A tryptophan sets the terms at this site. It sits on a helix of the target, a broad aromatic surface, and much of what we see today happens on or beside it. The target is a DUF1896 domain-containing protein, and the sequence here may be one domain of it.

The target: MTAIHFSYYELSLLAFLRESHPEKADDIPFVKERAAGASEAYAEAFNAGLPIAECIGIANNTLYAGLHFSRHDTISSVLWNEFSAEVPLEAVRETAIRLRPLLESIFAKYPISDEFAYMPEYNSLYTEITGFVQLKLEEDGIL

The binder we start from is a nanobody: QVQLVESGGGLVQPGRSLRLSCAASGYGISINFAAWYRQAPGKQRELVASIFGPDNTKYADSVKGRFTISRDNGKNTVYLQMNSLKPEDTAVYYCNVGWGLYWGQGTQVTVSS

Co-folded model of the target and the binder:
């Protein structure tokens, strides 16, 4: 268990968070705890005699648990699909970052999980976000 | 820092095919959104194709039916299959990941007889 192990998982998680969970990308204690957990899971699997590919998979499952559904990507996909005339692609990320805090009460109504994007309730969430963004753009005089 | 590396460009005759690849270098990332842009000399960069999630795709009208965007999550790689290439497809092609977050340096595609 060396600093090199934590550096790899820390960098991997940071890159993922910047892309899919930008609100978490500055939470260094969270990143360090997850990276340590992933290293520990790898070592346990390796010491149990599992193939390297399974050890990598177990470590990655630990590293990314609870993060496979992205609120940021969901908001971004609404902007990309439904508001492409109003929000050019190069503005989608910053717009989604600004919108996310305003959508917390909507997200809180849904059973968010790693599998949520495959559940029927995803369509209801998507529709609610679309309606909120529509109203927000109308308030701002863009629509 | 994550860097995107495009490959697969080159000089090709009209009517032929090329497959572009865009791979993350140095770190594993989840490529949930990706897009290909192109820029011909003297022109603005234009969106060619984009993909979000497993199969939500968009294409520029000029490439519909000829180009296909796809993704291999196991390899953190995005592809652009370009069939029936035309001289007007000549451009530098750029990969974008993360809704504008990461950009590649580009790969040249030249379609000339």
């Amino acid at each position: 268990m060396t600093a090199i192990h934590f550096s790899y998982y820390e960098l991997s998680l940071l890159a993922f968070l910047r892309e899919s969970h930008p609100e978490k990308a500055d939470d260094i204690p969270f990143v360090k705890e997850r990276a340590a957990g992933a290293s520990e899971a790898y070592a346990e699997a390796f010491n149990a005699g599992l193939p390297i590919a399974e050890c990598i998979g177990i470590a990655n499952n630990t590293l990314y648990a609870g993060l496979h559904f992205s609120r940021h990507d969901t908001i971004s996909s609404v902007l990309w699909n439904e508001f492409s005339a109003e929000v050019p692609l190069e503005a989608v990320r910053e717009t989604a970052i600004r919108l996310r805090p305003l959508l917390e009460s909507i997200f809180a109504k849904y059973p968010i999980s790693d599998e949520f994007a495959y559940m029927p309730e995803y369509n209801s969430l998507y529709t609610e976000i679309t309606g909120f963004v529509q109203l927000k753009l109308e308030e701002d005089g863009i629509l | 820092q994550v860097q995107l590396v495009e490959s697969g460009g080159g000089l090709v005759q009209p009517g032929r095919s090329l497959r572009l690849s865009c791979a993350a270098s140095g770190y594993g990332i989840s490529i949930n959104f990706a897009a290909w842009y192109r820029q011909a000399p003297g022109k603005q960069r234009e969106l060619v194709a984009s993909i979000f999630g497993p199969d939500n795709t968009k294409y520029a009208d000029s490439v519909k039916g000829r180009f296909t965007i796809s993704r291999d999550n196991g390899k953190n790689t995005v592809y652009l299959q370009m069939n029936s290439l035309k001289p007007e497809d000549t451009a530098v092609y750029y990969c974008n990941v993360g809704w504008g977050l990461y950009w590649g340096q580009g790969t040249q595609v030249t379609v000339s007889s």

Numbering runs straight along each chain, so the nanobody numbers are not a standard antibody scheme. Everything I say about binding is read from computed structures, and nobody has measured any of it.

That tryptophan is the target's Trp80. In the starting model, the binder's Phe33, in the first binding loop (CDR1), packs against it and against the target's Leu89. From the second loop (CDR2), Ser50, Phe52, Asn56 and Lys58 gather on Trp80 too. From the third (CDR3), Trp99 lies across Ser76, Trp80, Leu89, Val92 and Arg93 and hydrogen-bonds to Asp73. Off to one side, the binder's Tyr27 and Ile29 touch Leu11 and Ala15 on another target helix, and Leu101 reaches Arg18, Glu19 and Arg93. Each mutation is made on the best design so far, which for now is this one.

## Ser50 to Val

We begin in CDR2, with the binder's Ser50 to Val. Once it is made, the predicted interaction with the target is badly undermined, and the starting design stays. Ser50 packs on the target's Trp80 and hydrogen-bonds to it. With Val50, the model finds no placement it can trust, so there are no new contacts to read. My inference is that valine, bulkier and without a hydroxyl, suits this spot poorly.

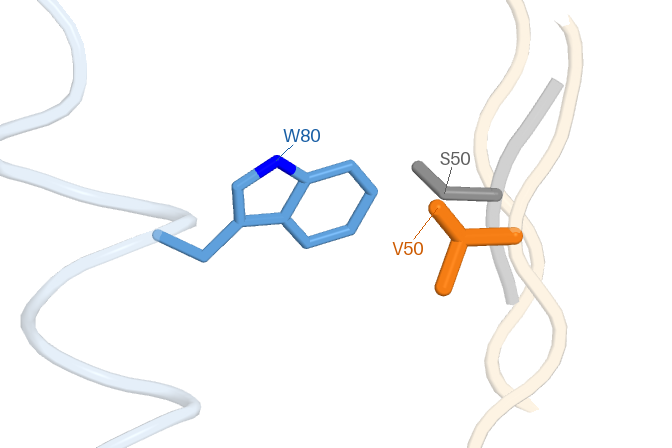
Close-up of Ser50 to Val, with the old side chain gray, the new one orange and the target's Trp80 blue. Dashes in these pictures mark polar contacts in a single prediction; only those that persist from model to model count as bonds in the text.

## Asn56 to Tyr

Staying in CDR2, we take the binder's Asn56 to Tyr. It leaves the binder's predicted hold on the target far looser than in the best design so far, so Asn56 remains. Asn56 packs on the target's Trp80. Tyr56 could in principle stack there as well, yet the model does not settle on a reliable arrangement. A likely reason is size: tyrosine is much larger than asparagine and may not fit.

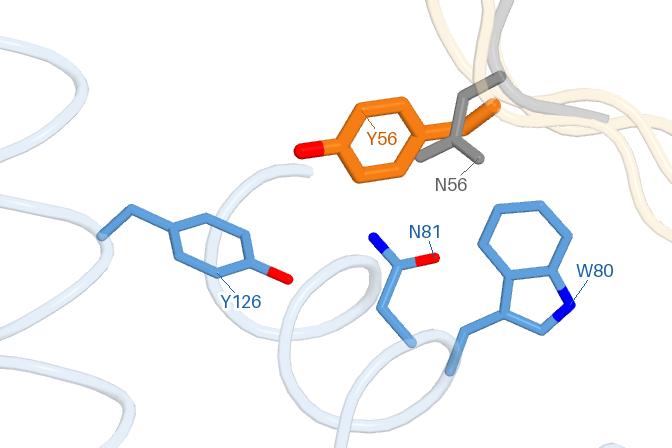
Asn56 to Tyr, laid onto the earlier design's pose, near the target's Trp80, Asn81 and Tyr126.

## Phe33 to Leu

Now CDR1, and the binder's Phe33 to Leu. In the predictions, this mutation appears to compromise binding severely, and we keep Phe33. The phenylalanine packs on two target residues, Trp80 and Leu89. Leucine is still greasy, but the modelled complex loses its definition. The plain difference is the aromatic ring, and I infer that losing it matters here.

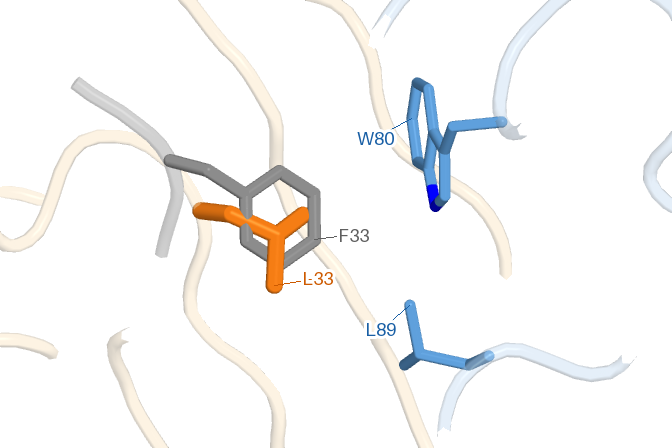
Close-up of Phe33 to Leu beside the target's Trp80 and Leu89.

## Ile51 to Trp with Gly98 to Leu

Here two mutations arrive together: Ile51 to Trp in the binder's CDR2 and Gly98 to Leu in its CDR3. Applied to the best design so far, the pair strongly disfavors binding, as predicted, and neither is carried forward. Both residues make only light contact at the start, Ile51 with the target's Trp80, Gly98 with its Glu19 and Arg93. Afterward neither has a dependable position. Both changes add bulk, which may crowd the interface, but we can't say which one does the harm.

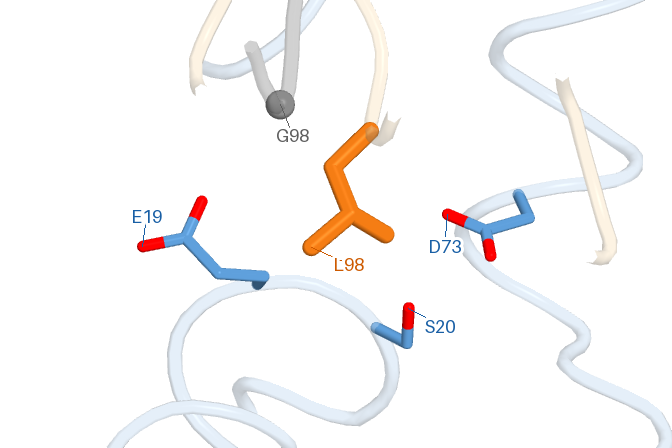
Close-up of Gly98 to Leu near the target's Glu19, Ser20 and Asp73.

## Ile29 to Thr

Back in CDR1, the binder's Ile29 to Thr: no real change in predicted binding. The best design so far keeps its isoleucine. Ile29 packs on the target's Ala15, while Thr29 packs on Phe16 and Tyr64 instead. So the contacts move and the outcome does not. I'd infer that this position has some freedom, since a smaller, more polar side chain also finds neighbors.

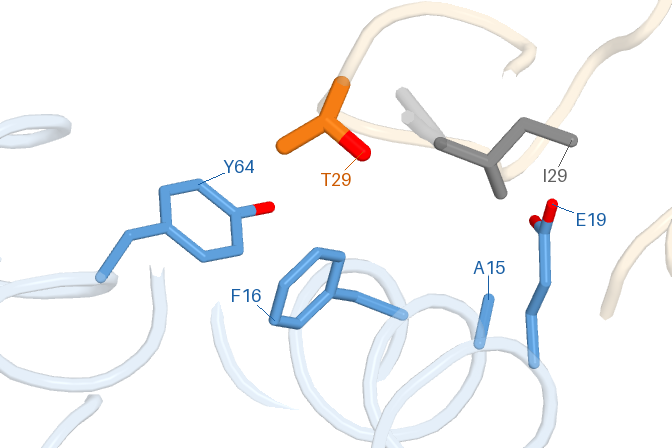
Close-up of Ile29 to Thr among the target's Ala15, Phe16, Glu19 and Tyr64.

## Gly28 to Ile with Val97 to Asp

Another pair: Gly28 to Ile in CDR1 and Val97 to Asp in CDR3. Once both are made, the interaction with the target is heavily undermined in the model, and both are dropped. Gly28 lightly touches the target's Ser12 and Tyr64, and Val97 grazes its Glu19. With the two changes in place, the model offers no convincing fit. One possible reason is charge, because Asp97 puts a negative group near the negative Glu19. The bulkier Ile28 could equally be at fault.

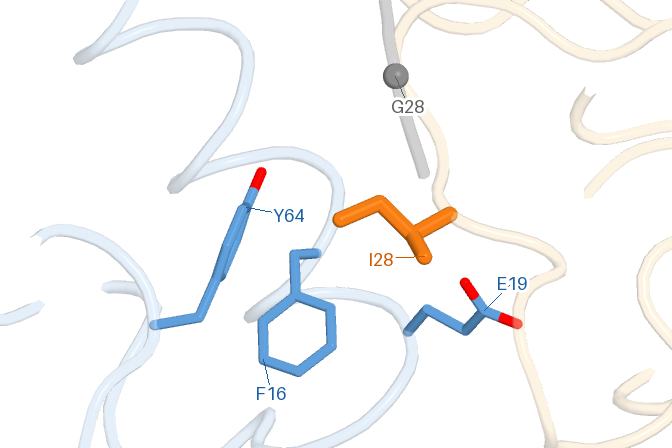
Gly28 to Ile, laid onto the earlier design's pose, near the target's Phe16, Glu19 and Tyr64.

## Phe33 to Ala with Ile51 to Ala

We return to the binder's Phe33, now to Ala, together with Ile51 to Ala. The double mutation leaves the predicted hold on the target far looser than in the best design so far, which stands unchanged. Phe33 covers the target's Trp80 and Leu89, while Ile51 only brushes Trp80. Alanine leaves little side chain to cover anything, and the model no longer commits to a binding mode. Phe33 to Leu alone already did badly, so losing the ring may be enough, though this pair doesn't prove it.

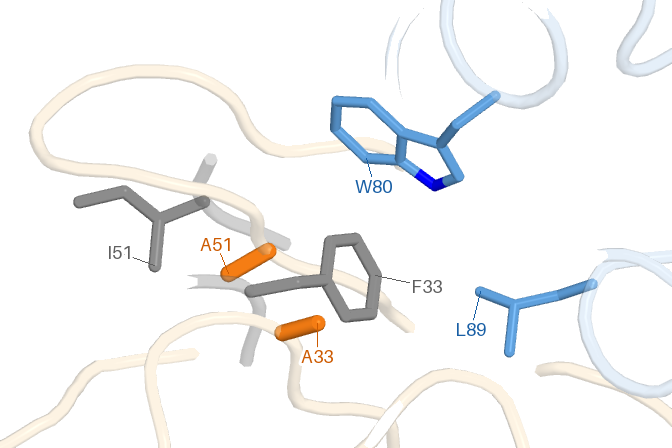
Close-up of Phe33 to Ala and Ile51 to Ala beside the target's Trp80 and Leu89.

## Asn56 to Pro with Trp99 to Tyr

Next, the binder's Asn56 to Pro in CDR2 and Trp99 to Tyr in CDR3. In the predictions, the two together appear to compromise binding severely, so both original residues stay. Asn56 packs on the target's Trp80. Trp99 covers Ser76, Trp80, Leu89, Val92 and Arg93 and hydrogen-bonds to Asp73. None of this can be followed into the new model, whose placement is unreliable. Both changes strike residues that rest on Trp80, which may be why the pair fares so poorly, but the blame can't be divided.

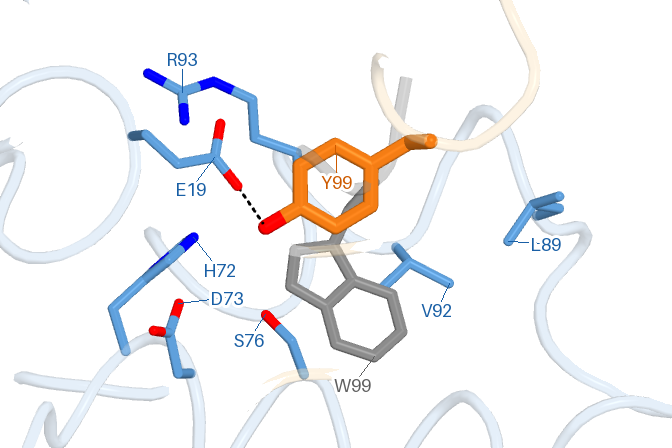
Close-up of Trp99 to Tyr among the target's Glu19, His72, Asp73, Ser76, Leu89, Val92 and Arg93.

## Phe33 to Ile

Phe33 again, this time to Ile and on its own. Applied to the best design so far, it strongly disfavors binding in the model, and Phe33 stays. The residue at stake is the same one that packs on the target's Trp80 and Leu89, and again no credible pose comes back. Isoleucine, like leucine, is apolar but has no ring. That fits the inference that greasiness alone does not satisfy this position.

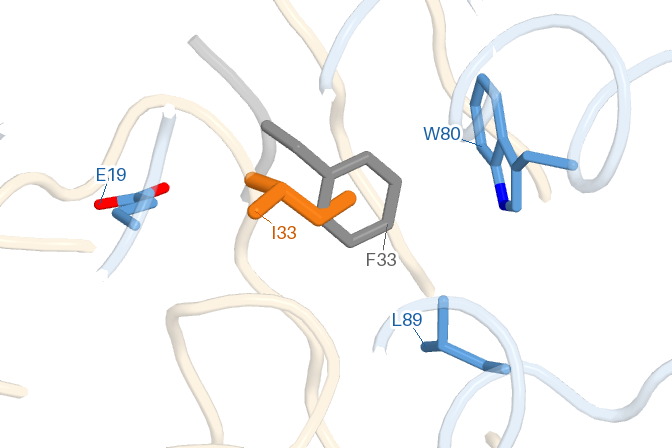
Close-up of Phe33 to Ile near the target's Glu19, Trp80 and Leu89.

## Tyr27 to Asn with Phe33 to Tyr

Two CDR1 mutations now, Tyr27 to Asn and Phe33 to Tyr. The result is a much worse binder by prediction, and the best design so far is still the one we started with. Tyr27 packs on the target's Leu11, and Phe33 on its Trp80 and Leu89. The changed design yields no dependable contacts. Asparagine is smaller and more polar than tyrosine, a plausible loss beside a leucine. Still, Phe33 changed at the same time, so this design cannot separate the two.

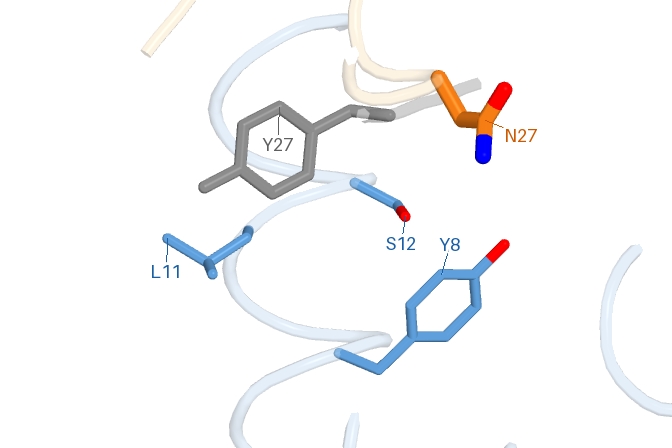
Tyr27 to Asn, laid onto the earlier design's pose, near the target's Tyr8, Leu11 and Ser12.

## Ser30 to Ala

A small one in CDR1: the binder's Ser30 to Ala. Once it is made, the predicted interaction with the target is strengthened, and Ala30 is carried forward into a new best design. Ser30 makes only a faint contact with the target's Glu19, and Ala30 has no lasting contact at all. Removing a hydroxyl that makes no hydrogen bond to the target should cost little. Why it helps, the contacts do not show.

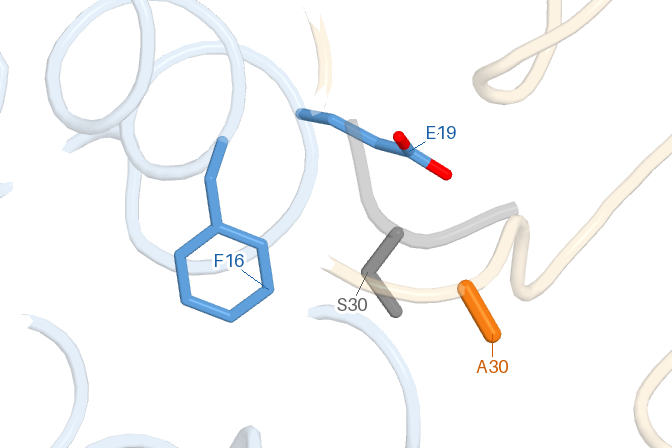
Close-up of Ser30 to Ala near the target's Phe16 and Glu19.

## Ile29 to Tyr with Phe52 to Leu

On top of Ala30 we make Ile29 to Tyr in CDR1 and Phe52 to Leu in CDR2. The pair leaves the binder's hold on the target tighter than before, as modelled, and both mutations are kept. In the Ala30 design, Ile29 packs on the target's Phe16 and Tyr64, and Tyr29 does the same. Phe52 packs on Asp73, Ser77 and Trp80, and Leu52 keeps the last two. Meanwhile the binder's Asn32 and Trp99 both lose their hydrogen bonds to Asp73. The listed contacts don't account for the gain. Tyrosine's aromatic ring may suit Phe16 and Tyr64, but the two mutations were never tried apart.

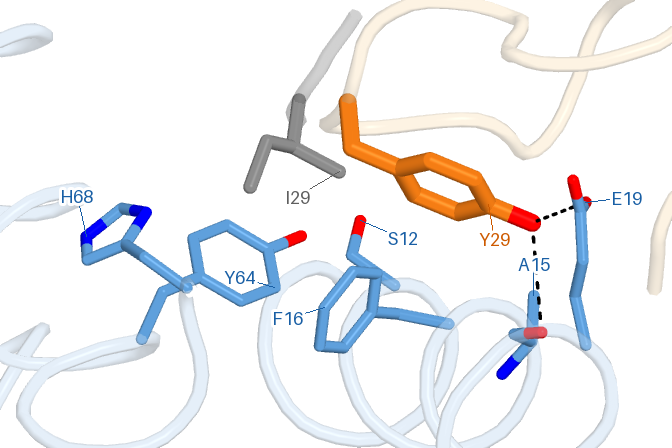
Close-up of Ile29 to Tyr among the target's Ser12, Ala15, Phe16, Glu19, Tyr64 and His68.

## Phe33 to Tyr

In this improved background, the binder's Phe33 to Tyr stands alone. In the predictions, it appears to compromise binding severely, so Phe33 stays. This time the pose is readable, and Tyr33 still packs on the target's Trp80 and Leu89. Elsewhere, the binder's Tyr37 loses its contacts with the target's Glu90, including a hydrogen bond, and Ser50 loses its hydrogen bond to Trp80. The only thing added is a hydroxyl, and I infer that a polar group is unwelcome in this greasy spot.

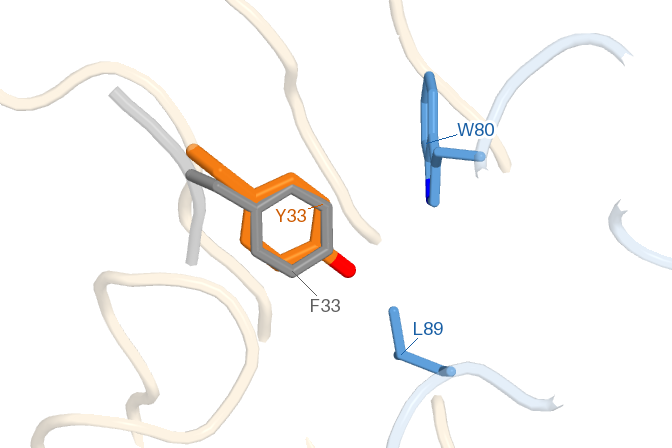
Close-up of Phe33 to Tyr beside the target's Trp80 and Leu89.

## Trp99 to Phe

In CDR3 we take the binder's Trp99 to Phe. Applied to the best design so far, it favors binding in the model, and Phe99 is carried forward. Trp99 packs on the target's Ser76, Trp80, Leu89 and Val92; Phe99 keeps all four and adds Arg93. The binder's Asn32 regains its hydrogen bond to Asp73, and its backbone gains one to Glu19. Tyr37 and Ser50 lose the same contacts they lost with Tyr33, so those losses cannot decide the outcome by themselves. Perhaps the smaller ring keeps the aromatic packing while letting its neighbors settle.

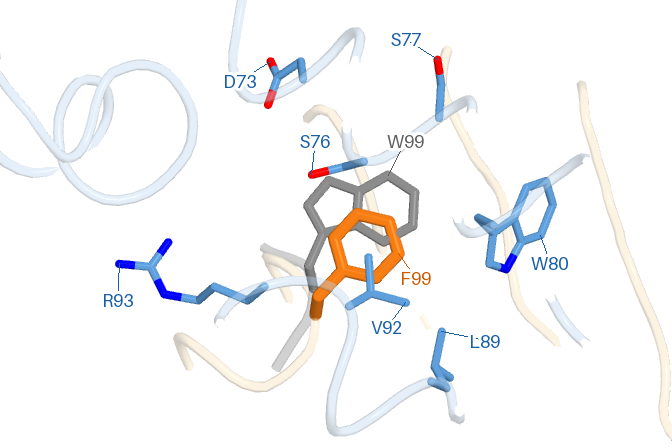
Close-up of Trp99 to Phe among the target's Asp73, Ser76, Ser77, Trp80, Leu89, Val92 and Arg93.

## Tyr27 to Met

With Phe99 in place, we test the binder's Tyr27 to Met. It makes a much worse binder, the model says, and Tyr27 is retained. In this background Tyr27 packs on the target's Ala15 and Glu19 and hydrogen-bonds to Glu19. Met27 only grazes Glu19. The binder's Tyr29 swings over to Ala15 and Glu19, giving up His68, and Val2 lets go of Ala15. Methionine has no hydroxyl to replace the lost hydrogen bond, a likely part of the cost.

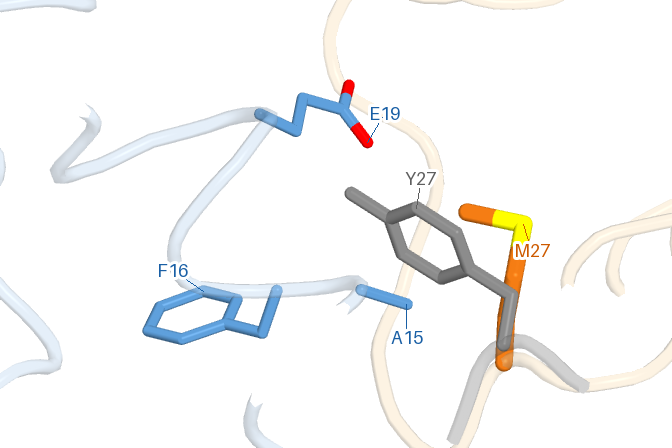
Close-up of Tyr27 to Met near the target's Ala15, Phe16 and Glu19.

## Tyr102 to Val

Finally for CDR3, the binder's Tyr102 to Val. Once it is made, the predicted interaction with the target is undermined, plainly though less drastically than with Met27, and Tyr102 stays. Its side chain hydrogen-bonds to the backbone of the target's Ala15, and Val102 makes no stable contact. Tyr29 again moves onto Ala15 and Glu19, while Tyr27 loses its hold on both. Valine has no hydroxyl to make that hydrogen bond, which probably explains part of the drop.

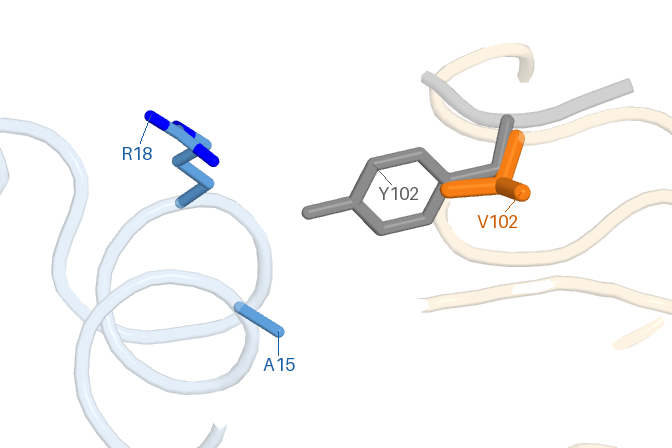
Close-up of Tyr102 to Val near the target's Ala15 and Arg18.

## The design we end with

The overall best is the design that gained Phe99. It differs from the start by Ile29 to Tyr, Ser30 to Ala, Phe52 to Leu and Trp99 to Phe, and it is predicted to bind far better than the starting nanobody.

The final binder: QVQLVESGGGLVQPGRSLRLSCAASGYGYAINFAAWYRQAPGKQRELVASILGPDNTKYADSVKGRFTISRDNGKNTVYLQMNSLKPEDTAVYYCNVGFGLYWGQGTQVTVSS

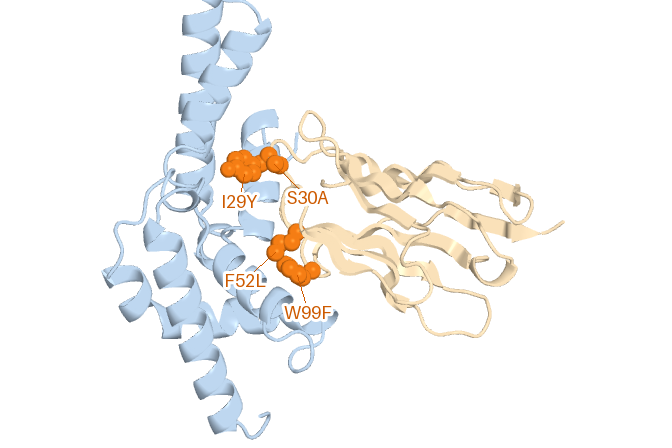
The whole final complex, with the target pale blue, the binder pale orange and the side chains that differ from the start as orange spheres.

## What this target wants from a binder

The predictions favor an apolar, aromatic center on the target's Trp80 and Leu89. Position 33 of the binder should be phenylalanine: leucine and isoleucine fail without the ring, and tyrosine fails with it. Position 99 also favors phenylalanine, which does better than tryptophan; tyrosine was tried there only alongside Pro56, so its own effect is open.

Around that center, the predictions favor keeping Ser50 small and polar, and Asn56 as it is. In the final model Asn56 packs on Trp80 and hydrogen-bonds to the target's Asn81. Leu52 works in the final design, but its own share of the gain is unknown.

Along the helix with Ala15 and Glu19, tyrosines at 27 and 102 are favored, each supplying a hydrogen bond. Position 29 is more forgiving: threonine matches isoleucine, and tyrosine arrives with a gain it shares with Leu52. Alanine is preferred over serine at 30.

What to avoid is a polar group on Phe33's ring, or bulk at 50 and 56. Be wary, too, of added bulk at 28, 51 and 98 and of a negative charge at 97, though those warnings come from paired mutations and remain tentative.